The starting design was a 66-residue minibinder that laid its third strand along an edge strand of its target, a KIB1-4 beta-propeller domain-containing protein from Solanum. All structures and binding effects here are predictions and may be mistaken.

Target: MVVAEVACPVPLLMLAEKPGKEESREFFDLIKGVTYTMNFPELVGKRCLGVGIPGWIFTADLKGNMNLFHLNSRCLIELPHMNTLENFDYDYHIEFEYYVEKALLSFDPHTNDGYILMINQGVPRSLAYWKPGNTGFITGLF

Starting binder: HRTIEISVEVDPEKKRLRIDAYIDSDDDEEVAEIITGLDRFARQVAKKIPKGEVEAGEETVINIAD

Computed backbone of the complex, before any changes:
Amino acid sequence: MVVAEVACPVPLLMLAEKPGKEESREFFDLIKGVTYTMNFPELVGKRCLGVGIPGWIFTADLKGNMNLFHLNSRCLIELPHMNTLENFDYDYHIEFEYYVEKALLSFDPHTNDGYILMINQGVPRSLAYWKPGNTGFITGLF
Amino acid sequence: HRTIEISVEVDPEKKRLRIDAYIDSDDDEEVAEIITGLDRFARQVAKKIPKGEVEAGEETVINIAD
């Protein structure tokens, strides 16, 4: 009997940071219906988004710092600051970490150094992308 | 290949739960299991809202490689 690991990435719902337990994150297993707790001090004070590549997430903090983070290896990739996005609001709203609505990676950074990160800004709505080596995001419709 | 994108927003003061889900998978059993899991999550949230045990926030799906 052979089990294909590529066919079994686990869909987990990462829950919001809990007051008093900021160094951990809860994950709800959508298949099993149970909750797991894992320790991630790297994620304190950060909003986390899935990026369509197993194990990788996009993070944003209240100061506009953005990163890619790999949950298993704890590999961290620094992204350009949020102020490189067109029409960025310099007043640093309390909802600053929610400025990016969605994030998608084209390839796994561990296996392909030619990956592209695409993000969707909320207001005004626009698309932006970043490639490794770029000092900022490029905003546009294509 | 498959794409699973889910966002969840809970507003306990307005007693609202919003789930936006895009599930594109050739595995019909996986799709059904994810829908069942979302229903379980929604029911757990619904039980907690009257008790004041729900925190406002967004949750998103991540995939973890084996």

Binder Thr60, Ile62 and Ile64 made backbone hydrogen bonds with target Met14, Leu12 and Val10, while the binder's helix covered target Phe28, Leu30 and Ile31. Each mutant was compared with the current lead, initially this design.

## R40W and I62V

Binder Arg40 hydrogen-bonded to target Ile31's backbone, and Ile62 packed against target Leu12, Phe27, Ile57 and Leu71. Swapping both ranked lower. No reliable pose emerged, leaving the cause open.

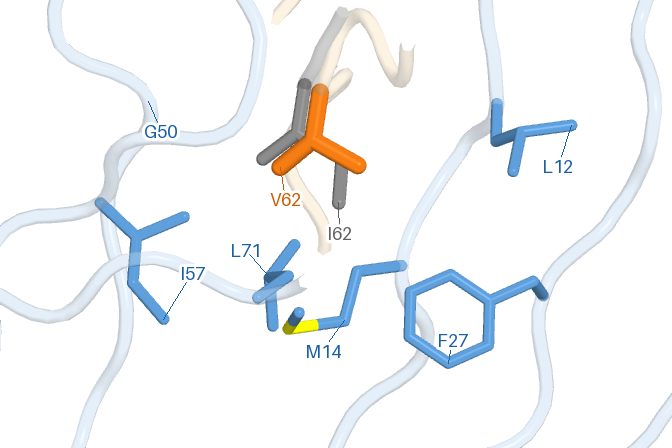
I62V near target Leu12 and Phe27, with the old side chain gray, the new orange and target residues blue. These views use one predicted model apiece and draw its polar contacts as dashes; the discussion ignores those that don't recur across predictions.

## E33Q, N63L and D66N

Binder Glu33 rested on target Ile31, Asn63 met target Pro9, Pro54 and Gly55, and Asp66 grazed target Cys8 and Val10. This mutant ranked higher and became the current lead. Gln33 kept its contact, Leu63 touched only lightly and Asn66 had no lasting partner. Binder Glu5 gained a salt bridge to target Lys102, which may have helped.

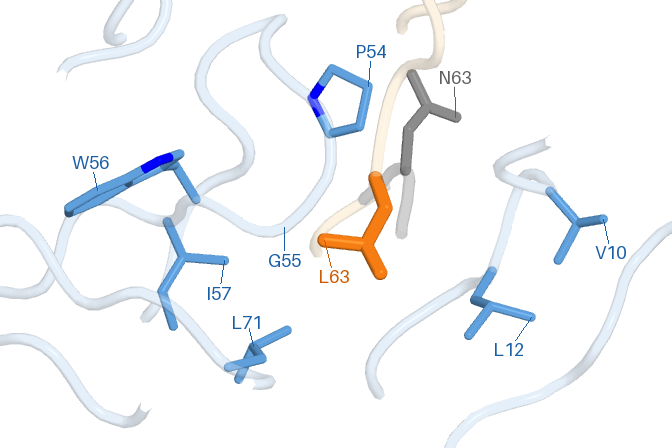
N63L beside target Val10, Pro54 and Gly55.

## I4Y and A65R

Binder Ile4 brushed target Pro11, and Ala65 brushed target Pro9 and Pro54. The pair ranked lower. Arg65 settled against both its prolines, but Tyr4 found no partner and binder Arg2 lost its hydrogen bond to target Pro9, perhaps outweighing the gain.

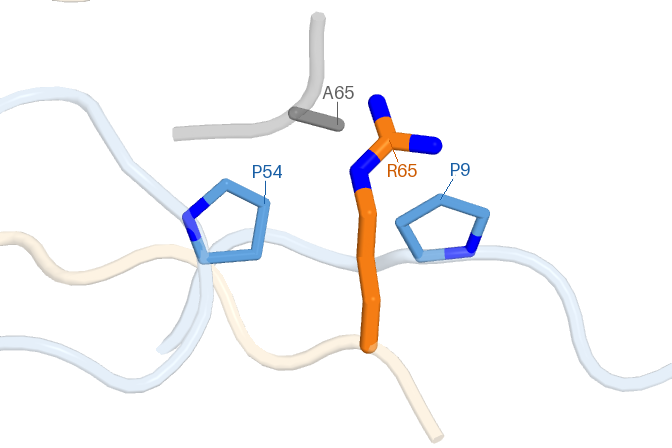
A65R by target Pro9 and Pro54, with the old binder overlaid on the new pose.

## E5P, L63D and A65G

Binder Glu5 paired with target Lys102, Leu63 skimmed target Val10, Pro11 and Gly55, and Ala65 grazed target Pro9 and Pro54. The result ranked far lower, without a dependable pose. Proline may have disrupted the first strand, and aspartate likely suited its nonpolar surroundings poorly.

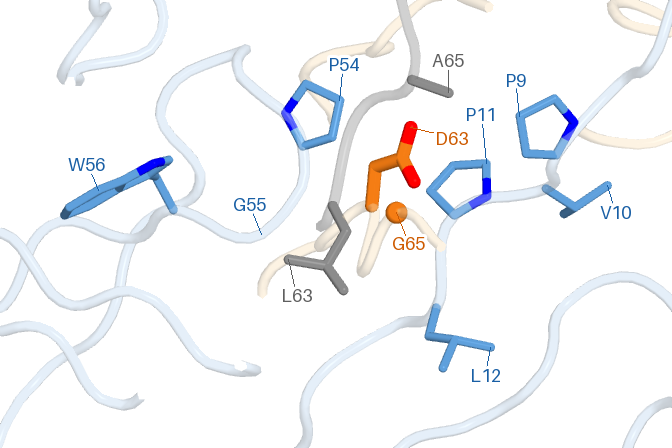
L63D and A65G near target Pro9, Pro11 and Pro54.

## L38F and F41V

In the binder's helix, Leu38 leaned on target Leu30, and Phe41 spanned target Leu13, Leu15 and Phe28. These swaps ranked far lower and could not be placed reliably. Valine probably underfilled the hydrophobic patch, though Phe38 may also have crowded it.

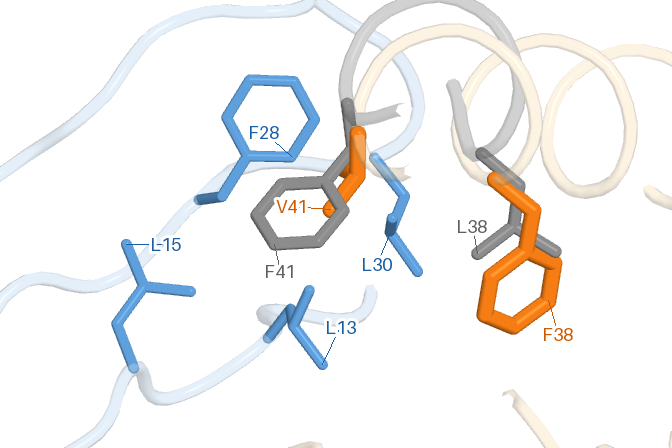
F41V and L38F facing target Leu13, Leu15, Phe28 and Leu30.

## I6L, Q44N, E58L and E59P

All four binder residues made glancing contacts: Ile6 with target Leu30, Gln44 around target Phe28, Glu58 with target Ala16, and Glu59 with target Met14 through Ala16. The mutant ranked lower, its pose uncertain. Proline, lacking a backbone NH, may have disturbed the pairing strand.

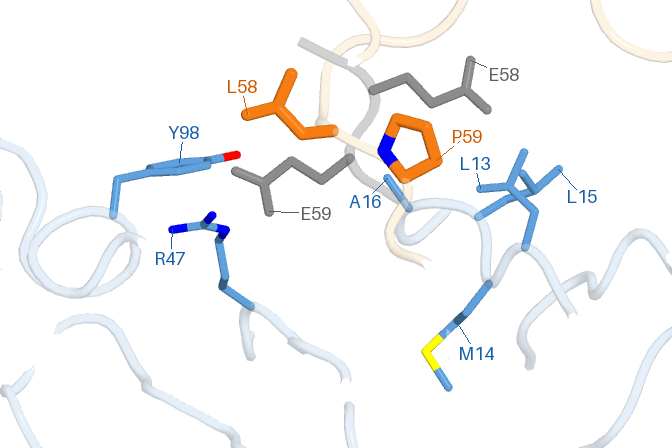
E59P and E58L along target Leu13 through Ala16.

## E58H and E59S

These swaps replaced the same two binder glutamates, lightly touching target Met14 through Ala16. Ranking higher, the mutant took the lead. Ser59 packed against target Leu13 and Leu15, while His58 grazed target Arg47, Leu49 and nearby residues. Shedding charge beside leucines plausibly helped, provided the strand stayed intact.

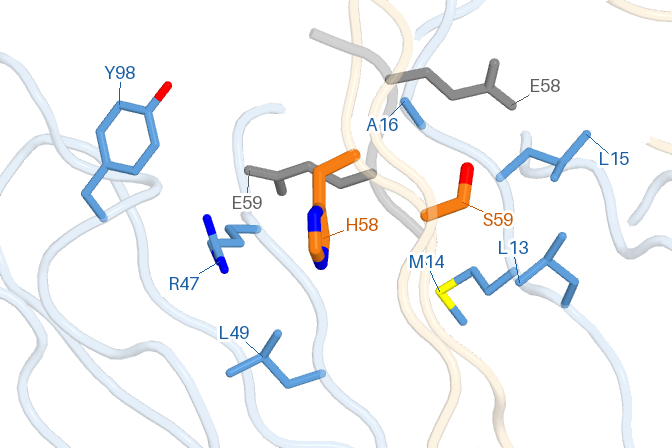
E59S and E58H near target Leu13, Leu15 and Arg47.

## I4V, V8L and L63R

In the current lead, binder Ile4 sat on target Pro11, Val8 on target Leu13, and Leu63 on target Pro11 and Pro54. The trio ranked far lower. Val4 and Arg63 both lost Pro11, and Leu8 only skimmed Leu13, suggesting that this nonpolar strand needed closer cover.

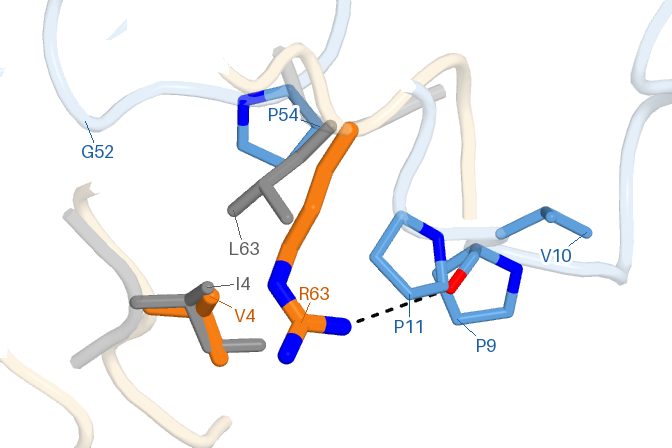
L63R and I4V around target Pro11 and Pro54.

## F41I and E55F

Binder Phe41 covered target Leu13, Leu15 and Phe28, and Glu55 lay against target Pro19. This combination ranked far lower. Ile41 reached only Phe28, and Phe55 made no lasting contact. As with valine, a smaller side chain at 41 seemed unable to replace the ring.

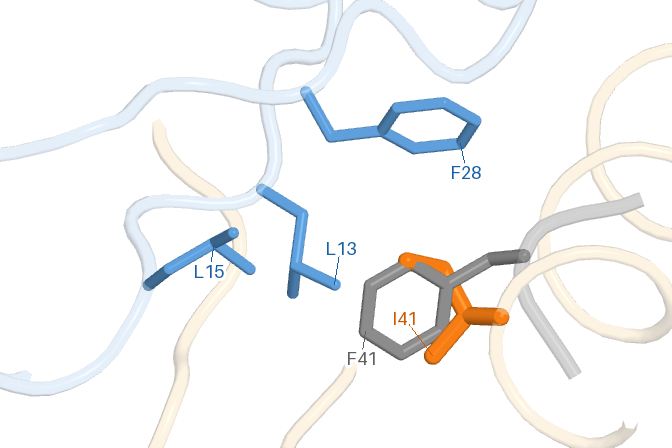
F41I opposite target Leu13, Leu15 and Phe28.

## Q33L and I64K

Binder Gln33 contacted target Ile31, while Ile64 bonded to target Val10's backbone and touched target Leu12. The mutant ranked lower. Those contacts survived and others appeared, though binder Arg40 left target Phe28. Placing lysine's charge among hydrophobic residues may have been costly.

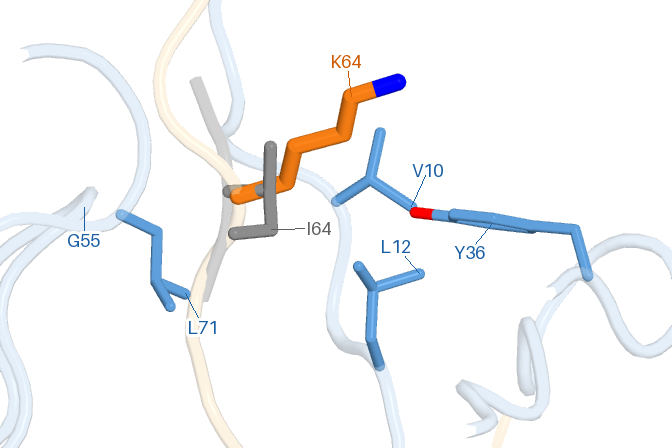
I64K beside target Val10, Leu12 and Leu71.

## R40W and I62W

Binder Arg40 now lay on target Phe28 and Gly33, and Ile62 nestled among target Leu12, Met14 and Phe27. Two tryptophans ranked far lower, with no trustworthy pose. Trp62 was probably too bulky, but R40W had now appeared in two lower-ranking mutants.

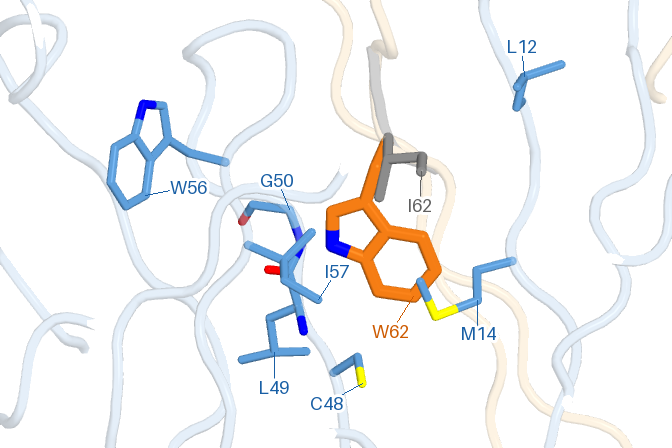
I62W near target Leu12, Met14 and Ile57.

## G37V and A65M

Binder Gly37 lightly met target Phe28 and Leu30, as Ala65 did target Pro9 and Pro54. Enlarging both ranked far lower and left the pose unresolved. Valine may have prevented the helix from sitting close.

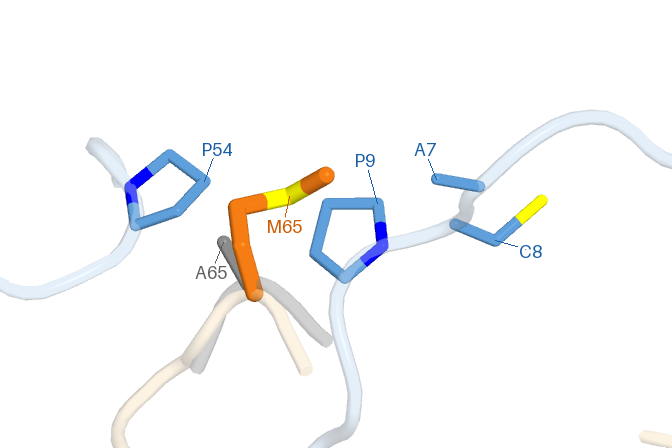
A65M near target Pro9 and Pro54.

## E30F, I62E and N66Q

Binder Glu30 grazed target Ile31, Ile62 packed among target Leu12, Met14 and Phe27, and Asn66 touched target Val10. Together the swaps ranked lower. Phe30 reached target Pro11, but Gln66 left Val10, and Glu62 kept only its backbone bond. Carboxylate likely fitted that oily pocket badly.

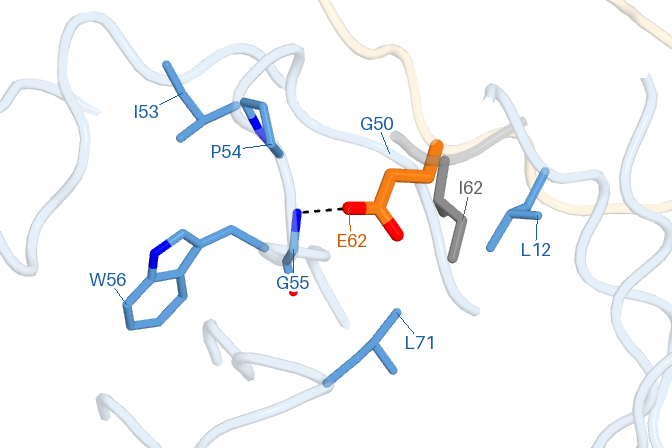
I62E near target Leu12 and Leu71.

## T3L and I64L

Binder Thr3 had no regular partner, while Ile64 engaged target Val10 and Leu12. This mutant ranked higher, becoming the current lead. Leu3 brushed target Leu104, and Leu64 kept both contacts while adding target Leu71. Broader hydrophobic cover was a plausible reason.

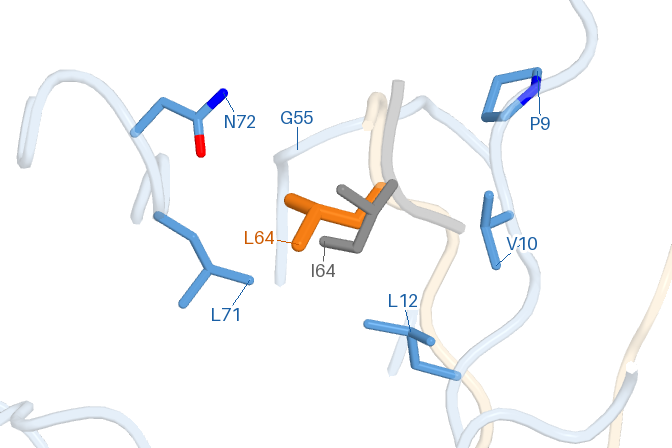
I64L among target Val10, Leu12 and Leu71.

## Q33R and E55R

Binder Gln33 rested against target Ile31, and Glu55 against target Pro19. The double arginine mutant ranked far lower. Both contacts persisted, binder His58 gained target Tyr98, and binder Ile62 lost target Met14. These shifts hardly explained so large a drop.

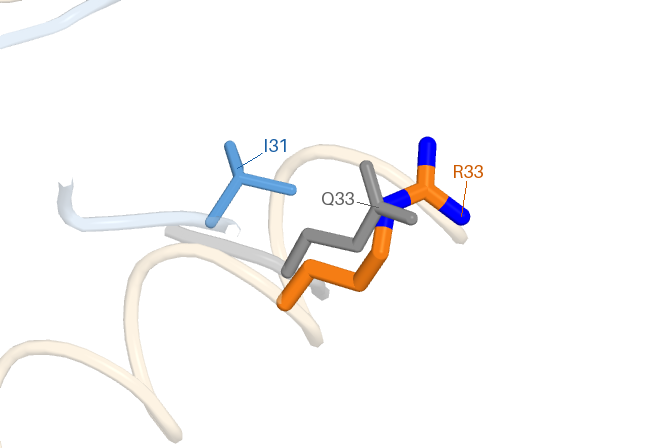
Q33R next to target Ile31.

## E5M, I49M, E55P and I62V

Binder Glu5 bridged to target Lys102, Ile49 had no consistent contact, Glu55 touched target Pro19, and Ile62 met target Leu12, Met14, Phe27 and Ile57. The mutant ranked higher, and all four swaps were kept. Met5 packed against target Val51 and Leu104, Val62 fitted among Leu12, Phe27 and target Leu71, and Met49 and Pro55 touched little or nothing. Binder Glu9 also paired with target Arg47. The new packing may have repaid the lost Lys102 bridge, and valine's acceptance here cast further suspicion on R40W.

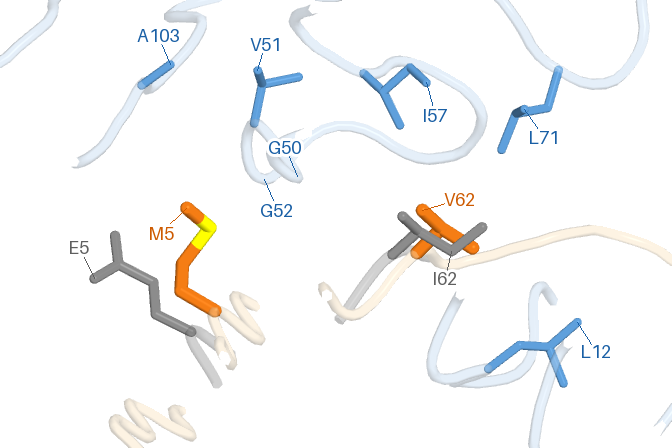
I62V and E5M near target Leu12, Val51 and Leu71.

## S7D and A65P

Binder Ser7 just reached target Lys102, and Ala65 skimmed target Pro9 and Asn72. These swaps ranked higher and were retained. Asp7 formed a salt bridge with Lys102, a likely contributor, while Pro65 kept the same faint contacts and may have stiffened the tail.

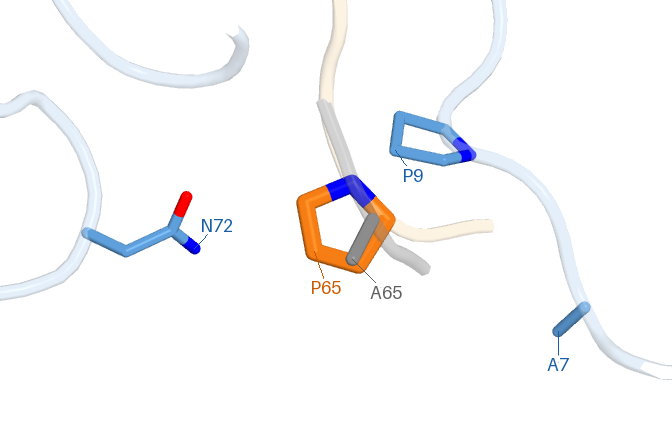
A65P beside target Pro9 and Asn72.

That last mutant was the best overall, ranking far higher than the start with a confidently predicted interface.

Final binder: HRLIMIDVEVDPEKKRLRIDAYIDSDDDEEVAQIITGLDRFARQVAKKMPKGEVPAGHSTVVLLPN

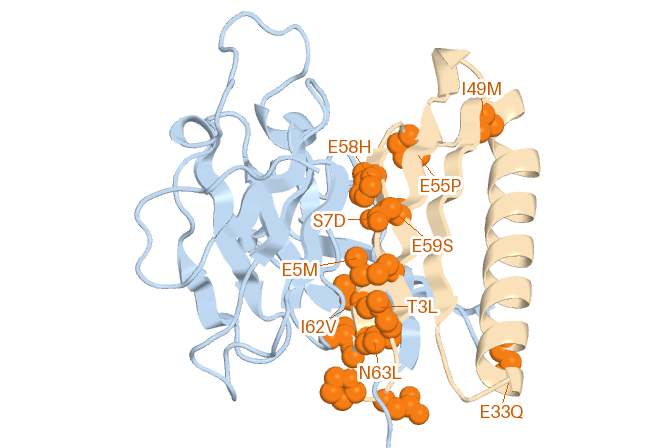
The final complex, with the target pale blue, the binder pale orange and changed side chains as orange spheres.

The predictions favored an intact binder strand, with positions 60, 62 and 64 bonding to the backbone of target Met14, Leu12 and Val10. Moderate aliphatic side chains suited 62 through 64, with histidine and serine at 58 and 59. In the helix, they favored keeping Phe41 over the target's Leu13, Leu15 and Phe28, along with Gly37, Leu38 and Arg40. On the first strand, they favored nonpolar residues at 3 and 5, near target Val51, Gly52 and Leu104, and an acid at 7 facing target Lys102.

They disfavored mutants with charge at binder positions 62 through 64, tryptophan at 40 or 62, a smaller residue at 41, or proline at strand positions 5 and 59. Since every mutant combined swaps, each single-position preference remains an inference.